Designing a minibinder against the TNase-like domain of Drosophila SND1

How do you grip a surface made largely of small, polar and charged residues? A binder has to replace the water around those groups with well-placed partners of its own. That is the problem at this site on the TNase-like domain of Staphylococcal nuclease domain-containing protein 1 from Drosophila melanogaster.

Target sequence: LRTEAIVEFVASGSRLRIFVPKDSCLVTFLLAGISCPRSSRPALNGVPAQEGEPFGDEALTFTRERVLQRDVSVHIDTTDKAGSSVIGWLWTDSGANLSVALVEEGLAEVHFSAEKSEYYRQLKIAEDRAKAAKKNIWTN

Starting binder, a helical design of 85 residues: GMEEIFKELFKEIKKAGSYIAYLEAKNLEKIALSGDTSEENLRFSRSVIKNIYEVLKQKRVPKKSTKKIMKLAKKAYNEFEALGN

This is the structural model for those sequences.
């Protein structure tokens, strides 16, 4: 499913809330093919604060700056097991593949599930560049 | 059997024009065809069926079409649950 969407909220580098005008629905969207570090979460409504993983908040900021409240293009592949989220690929309004951009900055790793996608080669090139430059998650 | 129910379910969802409901129905089909009637999979199936309804409601799919889709989804669930007897 390829469609336009509007990013209404960014929960982590790879976890978004998007409005899909074509289906007139608001859904949780997960970026396919990558593994992003978890962002921190403040204490809220009786839920205690949760500490994020290293670079999780940087990944959150990276994604938010590029997509929040913008028109984006998505390719939705599937849902998660419980059906509460959709999983797919997202292109920013400048045409950048967000999963590739995160990996290139060392803010996500390529996940094994990307191997069958048409974006796998781009992801691996971006990951090799991030490693060679020792960016963020590759600092050591 | 169950395969015929899903065929009709996908047909009705396509008429309604909901791509996300179609993905949800594919998820339901995957769980049901696994044959694994664990409590966890029964709960996932019910969650998926609830999400089909919510997506159709948000898209304002006509009541008659929504009822038909939900009847088919529930029928598929009942066939799946019965495998665990």
């Amino acid at each position: 499913l390829r469609t336009e969407a509007i990013v209404e909220f960014v929960a982590s580098g790879s976890r978004l809330r998007i409005f899909v005008p074509k289906d007139s629905c608001l859904v949780t969207f997960l970026l396919a093919g990558i593994s992003c570090p978890r962002s921190s979460r403040p204490a809220l409504n009786g839920v205690p604060a949760q500490e994020g993983e290293p670079f999780g908040d940087e990944a959150l900021t990276f994604t938010r700056e590029r997509v929040l409240q913008r028109d984006v293009s998505v390719h939705i592949d599937t849902t998660d097991k419980a059906g509460s989220s959709v999983i797919g690929w997202l292109w920013t309004d400048s045409g950048a593949n967000l999963s590739v951009a995160l990996v290139e900055e060392g803010l996500a790793e390529v996940h094994f599930s990307a191997e069958k996608s048409e974006y796998y080669r781009q992801l691996k090139i971006a990951e090799d560049r991030a490693k060679a430059a020792k960016k963020n998650i590759w600092t050591n | 059997g169950m395969e015929e129910i899903f065929k009709e379910l996908f047909k009705e969802i396509k008429k309604a024009g909901s791509y996300i409901a179609y993905l949800e129905a594919k998820n339901l089909e995957k769980i049901a065809l696994s044959g694994d009637t664990s409590e966890e999979n029964l709960r996932f199936s019910r969650s998926v069926i609830k999400n089909i309804y919510e997506v159709l409601k948000q898209k304002r799919v006509p009541k008659k079409s929504t009822k038909k889709i939900m009847k088919l989804a529930k029928k598929a669930y009942n066939e799946f649950e019965a495998l665990g007897n």

The structures here are computed, and each outcome reflects a predicted interface rather than a measured affinity.

Binder helices 2 and 3 initially meet the target's D80 to G83 loop, the strand leading into it, and a patch from K22 to L26. Below, target residues are always labelled as such, and all others belong to the binder. Each variant is built on the current lead and compared with it, beginning with the starting design.

1. Should F44D+V48L be made, recognition of the target is predicted to improve. On helix 3, D44 keeps the phenylalanine's contact with target K81 and A82 and adds a salt bridge to the lysine. V48 only grazed the loop, whereas L48 rests against target A82 and shares a backbone hydrogen bond with it. Charge pairing and a closer fit may both contribute. This becomes the current lead.

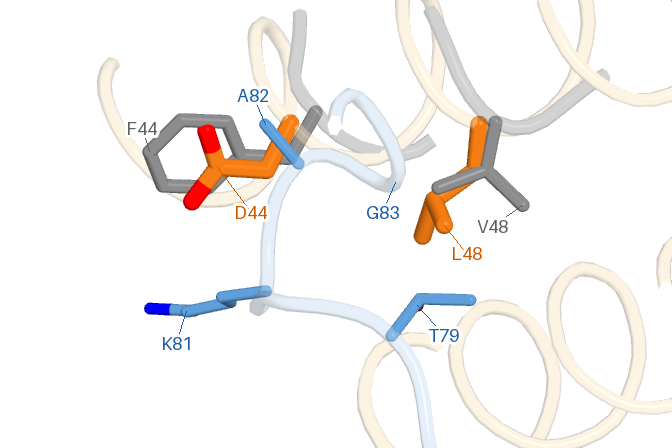
F44D+V48L beside target T79, K81, A82 and G83, with old side chains gray, new ones orange and target residues blue. In every panel, a dashed line is a polar contact in that particular model; some don't hold up in repeat predictions, and the text doesn't count them.

2. Predicted binding by the E24L+Q58R variant resembles that of the current lead. On helix 2, leucine covers target T79 and G83 as glutamate did, suggesting that the charge is dispensable. On helix 3, R58 gives up glutamine's hydrogen bond to the target L26 backbone. New contacts from Y19 and L23 to target I76 may compensate. Neither change is kept.

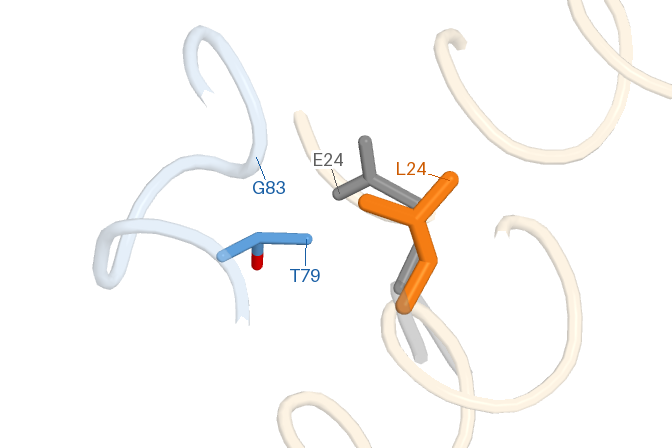
E24L beside target T79 and G83.

3. If the binder is given D44Y+S47I, it is expected to bind far worse. Tyrosine cannot form the salt bridge to target K81, and isoleucine lacks the hydroxyl that suits serine to bonding with the target A82 backbone. Either loss could matter, but the variant cannot be placed reliably on the target. The lead stands.

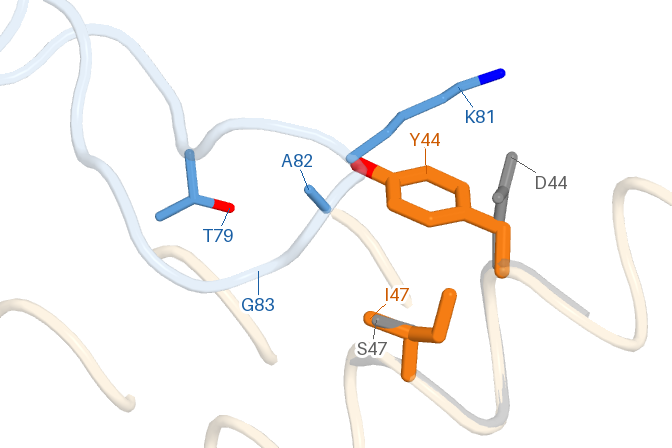
D44Y+S47I near target T79, K81, A82 and G83, with the old binder laid onto the new pose.

4. Grafting S45A onto the current lead greatly loosens its predicted grip. S45, on helix 3, has no lasting contact with the target, and the alanine variant yields no trustworthy binding arrangement. The contacts do not explain this result, and serine stays.

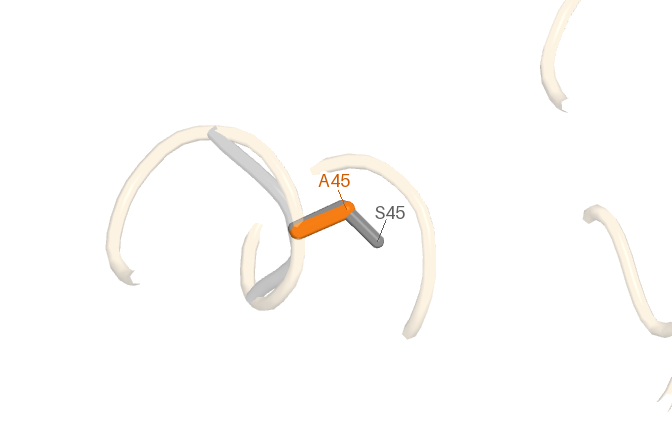
S45A, with the old binder laid onto the new pose and no target residue near enough to draw.

5. E24S+N41F leaves predicted binding about unchanged. The short serine only brushes target T79, while F41 on helix 3 loses asparagine's hydrogen bond to target K81. The contacts from I31 and E40 to that lysine also go, so some of its partners appear expendable. The lead is retained.

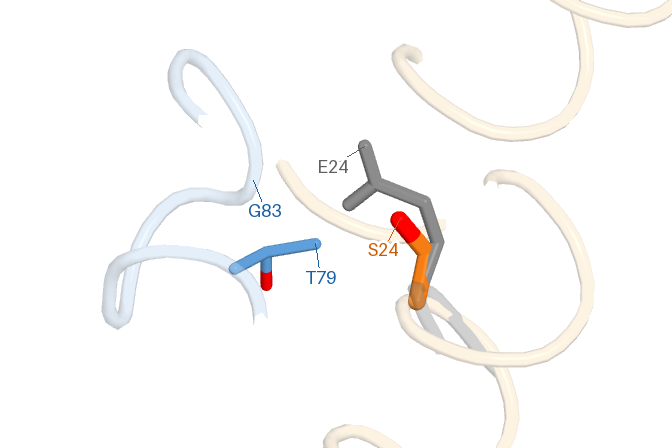
E24S beside target T79 and G83.

6. Introducing Y19F+E24S is expected to leave binding roughly intact. On helix 2, F19 loses tyrosine's hydrogen bond to the target L1 backbone, but still lies against that residue, keeps its backbone bond to target D23 and reaches target K22. S24 again makes little contact. The tyrosine hydroxyl seems optional here, though neither change is adopted.

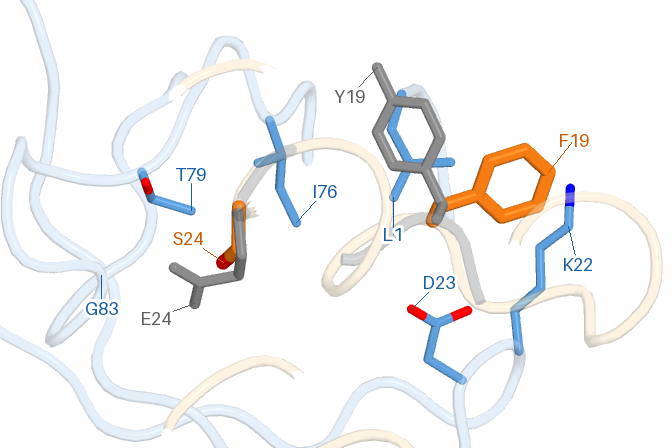
Y19F+E24S among target L1, K22, D23, I76, T79 and G83.

7. Should D44L+V55Y be made, predicted recognition deteriorates sharply. Leucine removes the charge facing target K81, and tyrosine puts a large ring on helix 3 where valine just reached target C25. Lost pairing or crowding could be responsible, but there is no dependable model of the complex to check. Both are discarded.

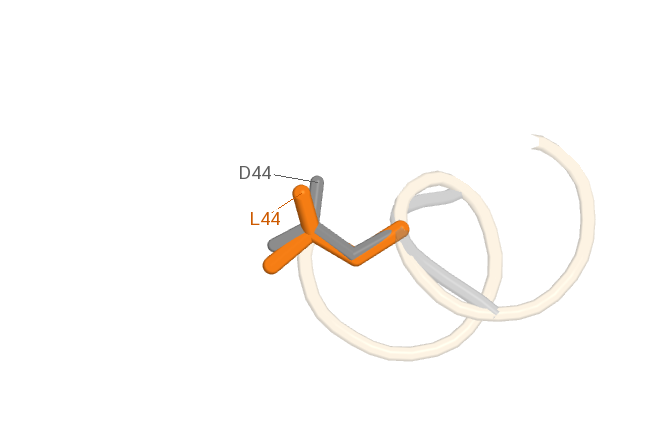
D44L, with the old binder overlaid on the new pose and no target residue within drawing range.

8. Computed binding by the D44F+Q58V variant trails the current lead's by a wide margin. Restoring phenylalanine sacrifices the salt bridge to target K81, and valine cannot reproduce glutamine's hydrogen bond to the target L26 backbone. The new placement is uncertain, and the two effects cannot be separated. The lead stays.

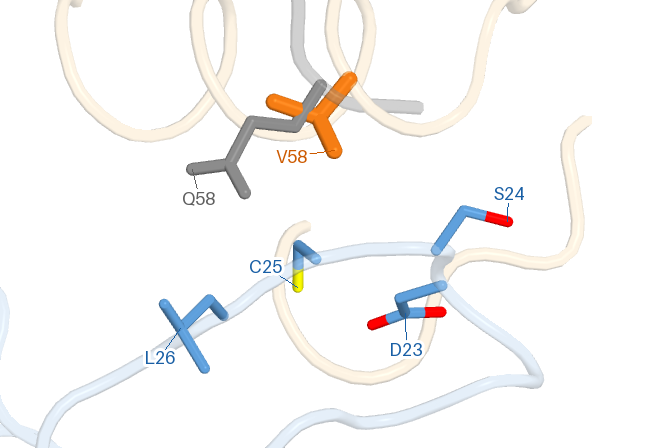
Q58V near target D23, S24, C25 and L26.

9. If the binder is given F10L+V55A, it is predicted to bind worse. Position 10, on helix 1, makes no consistent target contact with either side chain, and position 55 still only skims target C25. Elsewhere, hydrogen bonds from Y19 to target L1 and from L48 to target A82 disappear. Altered packing within the binder may be shifting its binding face. The pair is dropped.

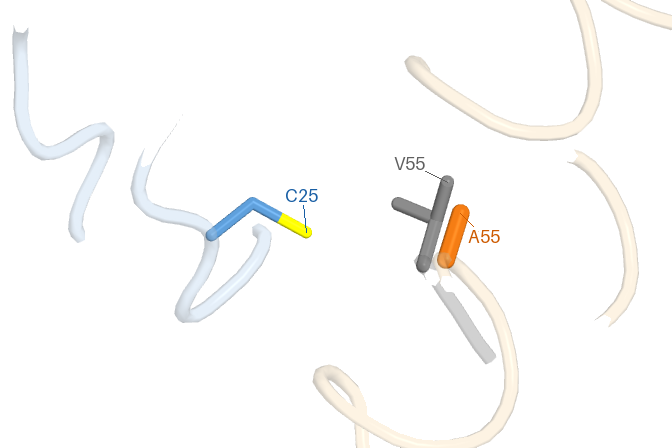
V55A beside target C25.

10. Grafting E24H onto the current lead loosens its modelled grip severely. Histidine stays against target T79 but loses target G83. Nearby, N27 loses its bonds to the backbone of target T79 and D80, and I31 leaves target K81. Since variants carrying leucine or serine here held up, an awkward fit of the ring is a likelier cause than the missing charge. E24 stays.

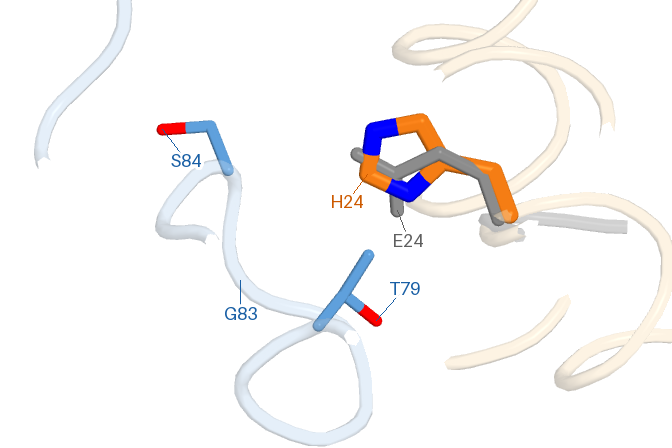
E24H beside target T79, G83 and S84.

11. D44V+N51Y weakens predicted binding. Valine touches target K81 without pairing with its charge. On helix 3, Y51 lies against target G83 and S84, replacing asparagine's hydrogen bonds to the backbone of target A82 and G83. Packing appears to be a poor substitute for these polar interactions, and neither change is kept.

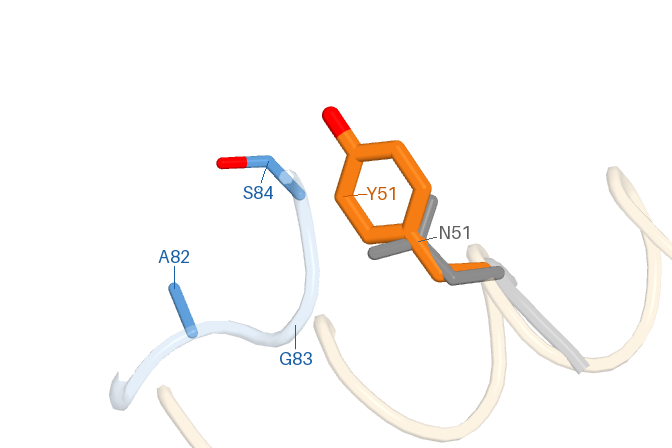
N51Y beside target A82, G83 and S84.

12. Introducing Y19F+L48I is expected to lower binding greatly. The lead holds target L1 through Y19 and target A82 through L48, whereas this variant has no reliable docked position. Y19F was tolerated in variant 6, so suspicion falls on isoleucine, whose branch near the backbone may fit poorly against the loop. L48I is not tested alone, however. The lead stands.

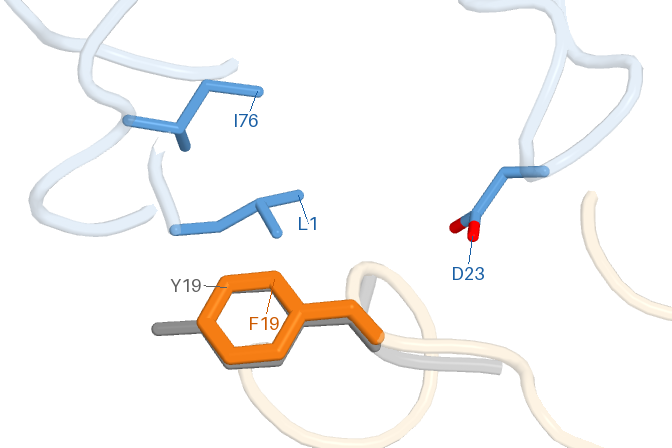
Y19F near target L1, D23 and I76.

13. Should Y19R+N27M be made, modelled recognition deteriorates badly. R19 loses the tyrosine's hold on target L1 and D23. Methionine on helix 2 lacks the amide with which N27 bonded to target T79 and D80. It instead meets target F9, R17 and L26 in a different binding arrangement, suggesting that one or both original residues help orient the binder. Both are retained.

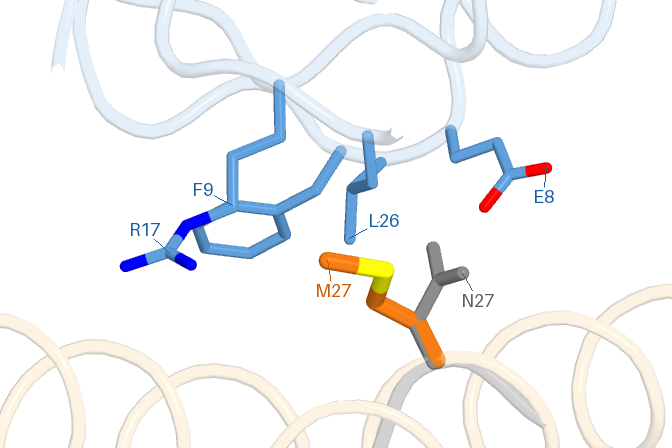
N27M near target E8, F9, R17 and L26, with the old binder laid onto the new pose.

14. Predicted binding by the N27Q+L33M variant surpasses that of the current lead. The longer Q27 lies against target K81, giving up asparagine's hydrogen bonds to target T79 and D80. Position 33, also on helix 2, has no stable target contact before or after, and L48 loses its backbone bond to target A82. These contacts do not readily explain the gain or show which change earns it. Both enter the new lead.

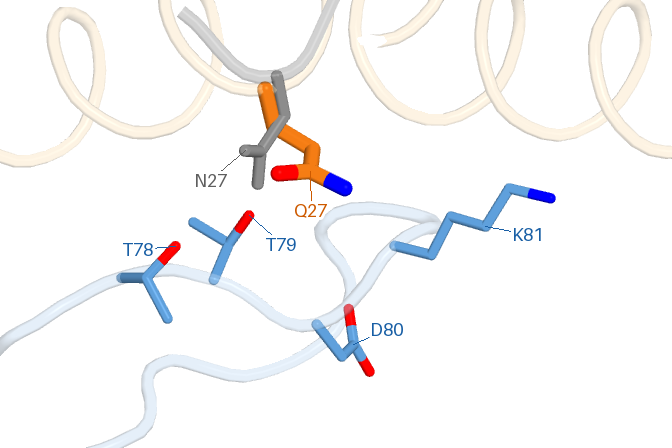
N27Q beside target T78, T79, D80 and K81.

15. If the binder is given M2I+V55A, it is expected to bind much the same. Position 2, on helix 1, remains out of steady contact, and A55 only grazes target C25. This tolerance hints that F10L caused the loss in variant 9, although the backgrounds differ. The lead is unchanged.

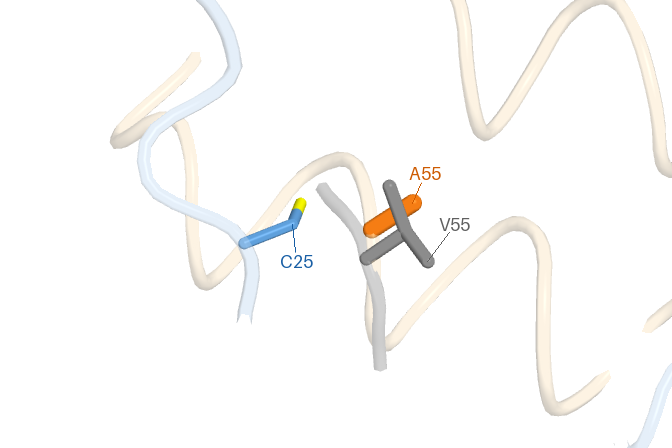
V55A next to target C25.

16. Grafting E24K+Q27R onto the current lead drastically loosens its predicted grip. E24 lay against target T79 and G83, and Q27 against target K81. Added positive charge near that lysine could repel it, though the new complex is too uncertain to confirm this. Neither change is kept.

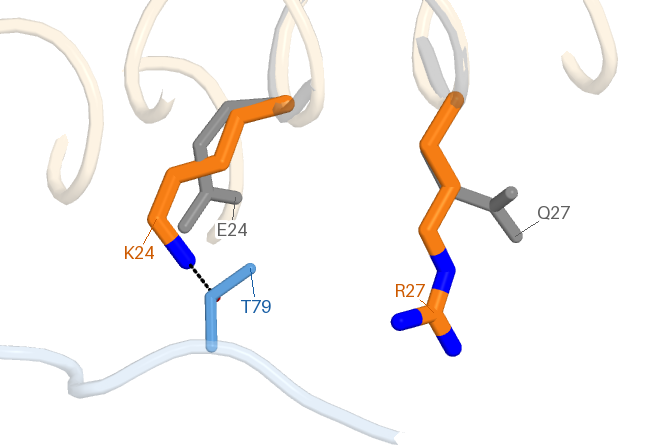
E24K+Q27R near target T79, with the old binder overlaid on the new pose.

17. E24Q strengthens predicted binding. Where glutamate simply rested against target T79 and G83, glutamine hydrogen-bonds to the backbone of target G83. Its amide has similar reach but can donate a hydrogen bond, which plausibly explains the gain. I20 also picks up target V86, L48 regains its backbone bond to target A82, and N51 again nestles against target G83. The change is kept.

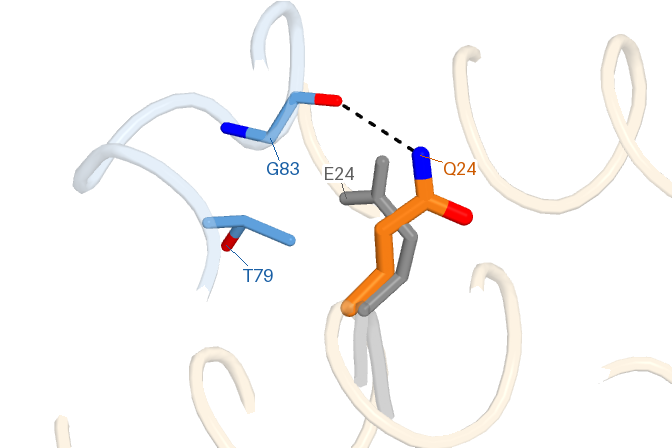
E24Q beside target T79 and G83.

The best design overall is variant 17, carrying E24Q+N27Q+L33M+F44D+V48L. Its interface is confidently modelled, and its predicted binding is far better than the starting design's.

Final sequence: GMEEIFKELFKEIKKAGSYIAYLQAKQLEKIAMSGDTSEENLRDSRSLIKNIYEVLKQKRVPKKSTKKIMKLAKKAYNEFEALGN

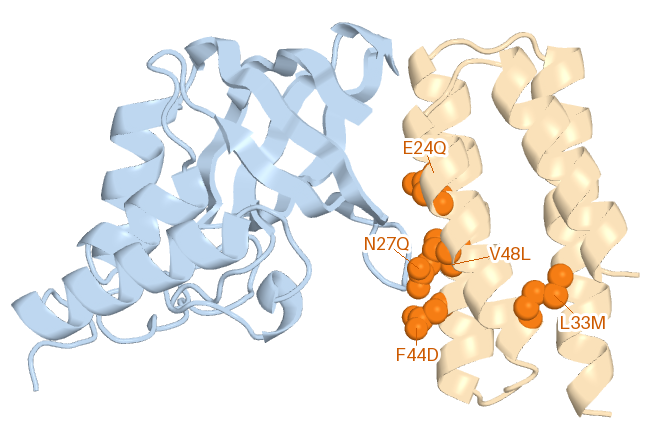
The final complex, with the target pale blue, the binder pale orange and side chains that differ from the start as orange spheres.

What does this target want? The predictions favor surrounding target K81 with both charge and packing: salt bridges from D44 and E40, a hydrogen bond from N41, and Q27, I31 and L48 alongside. Every variant that replaces D44 fares worse, though each carries a second change. For the backbone of target A82 and G83, they favor neutral hydrogen-bonding side chains, namely Q24, S47 and N51, with leucine fitted closely at 48.

Beyond the loop, the favored design sets an aromatic ring at 19 against target L1, hydrophobic I20 against target C25, V27 and V86, and L23 against target T78. Long polar Q58 and K59 reach the backbone of target L26 and K22, respectively.

The predictions argue against histidine at 24 and alanine at 45. Less directly, the paired changes warn against positive charges at both 24 and 27, isoleucine at 48, and trading the loop's polar partners for hydrophobic bulk.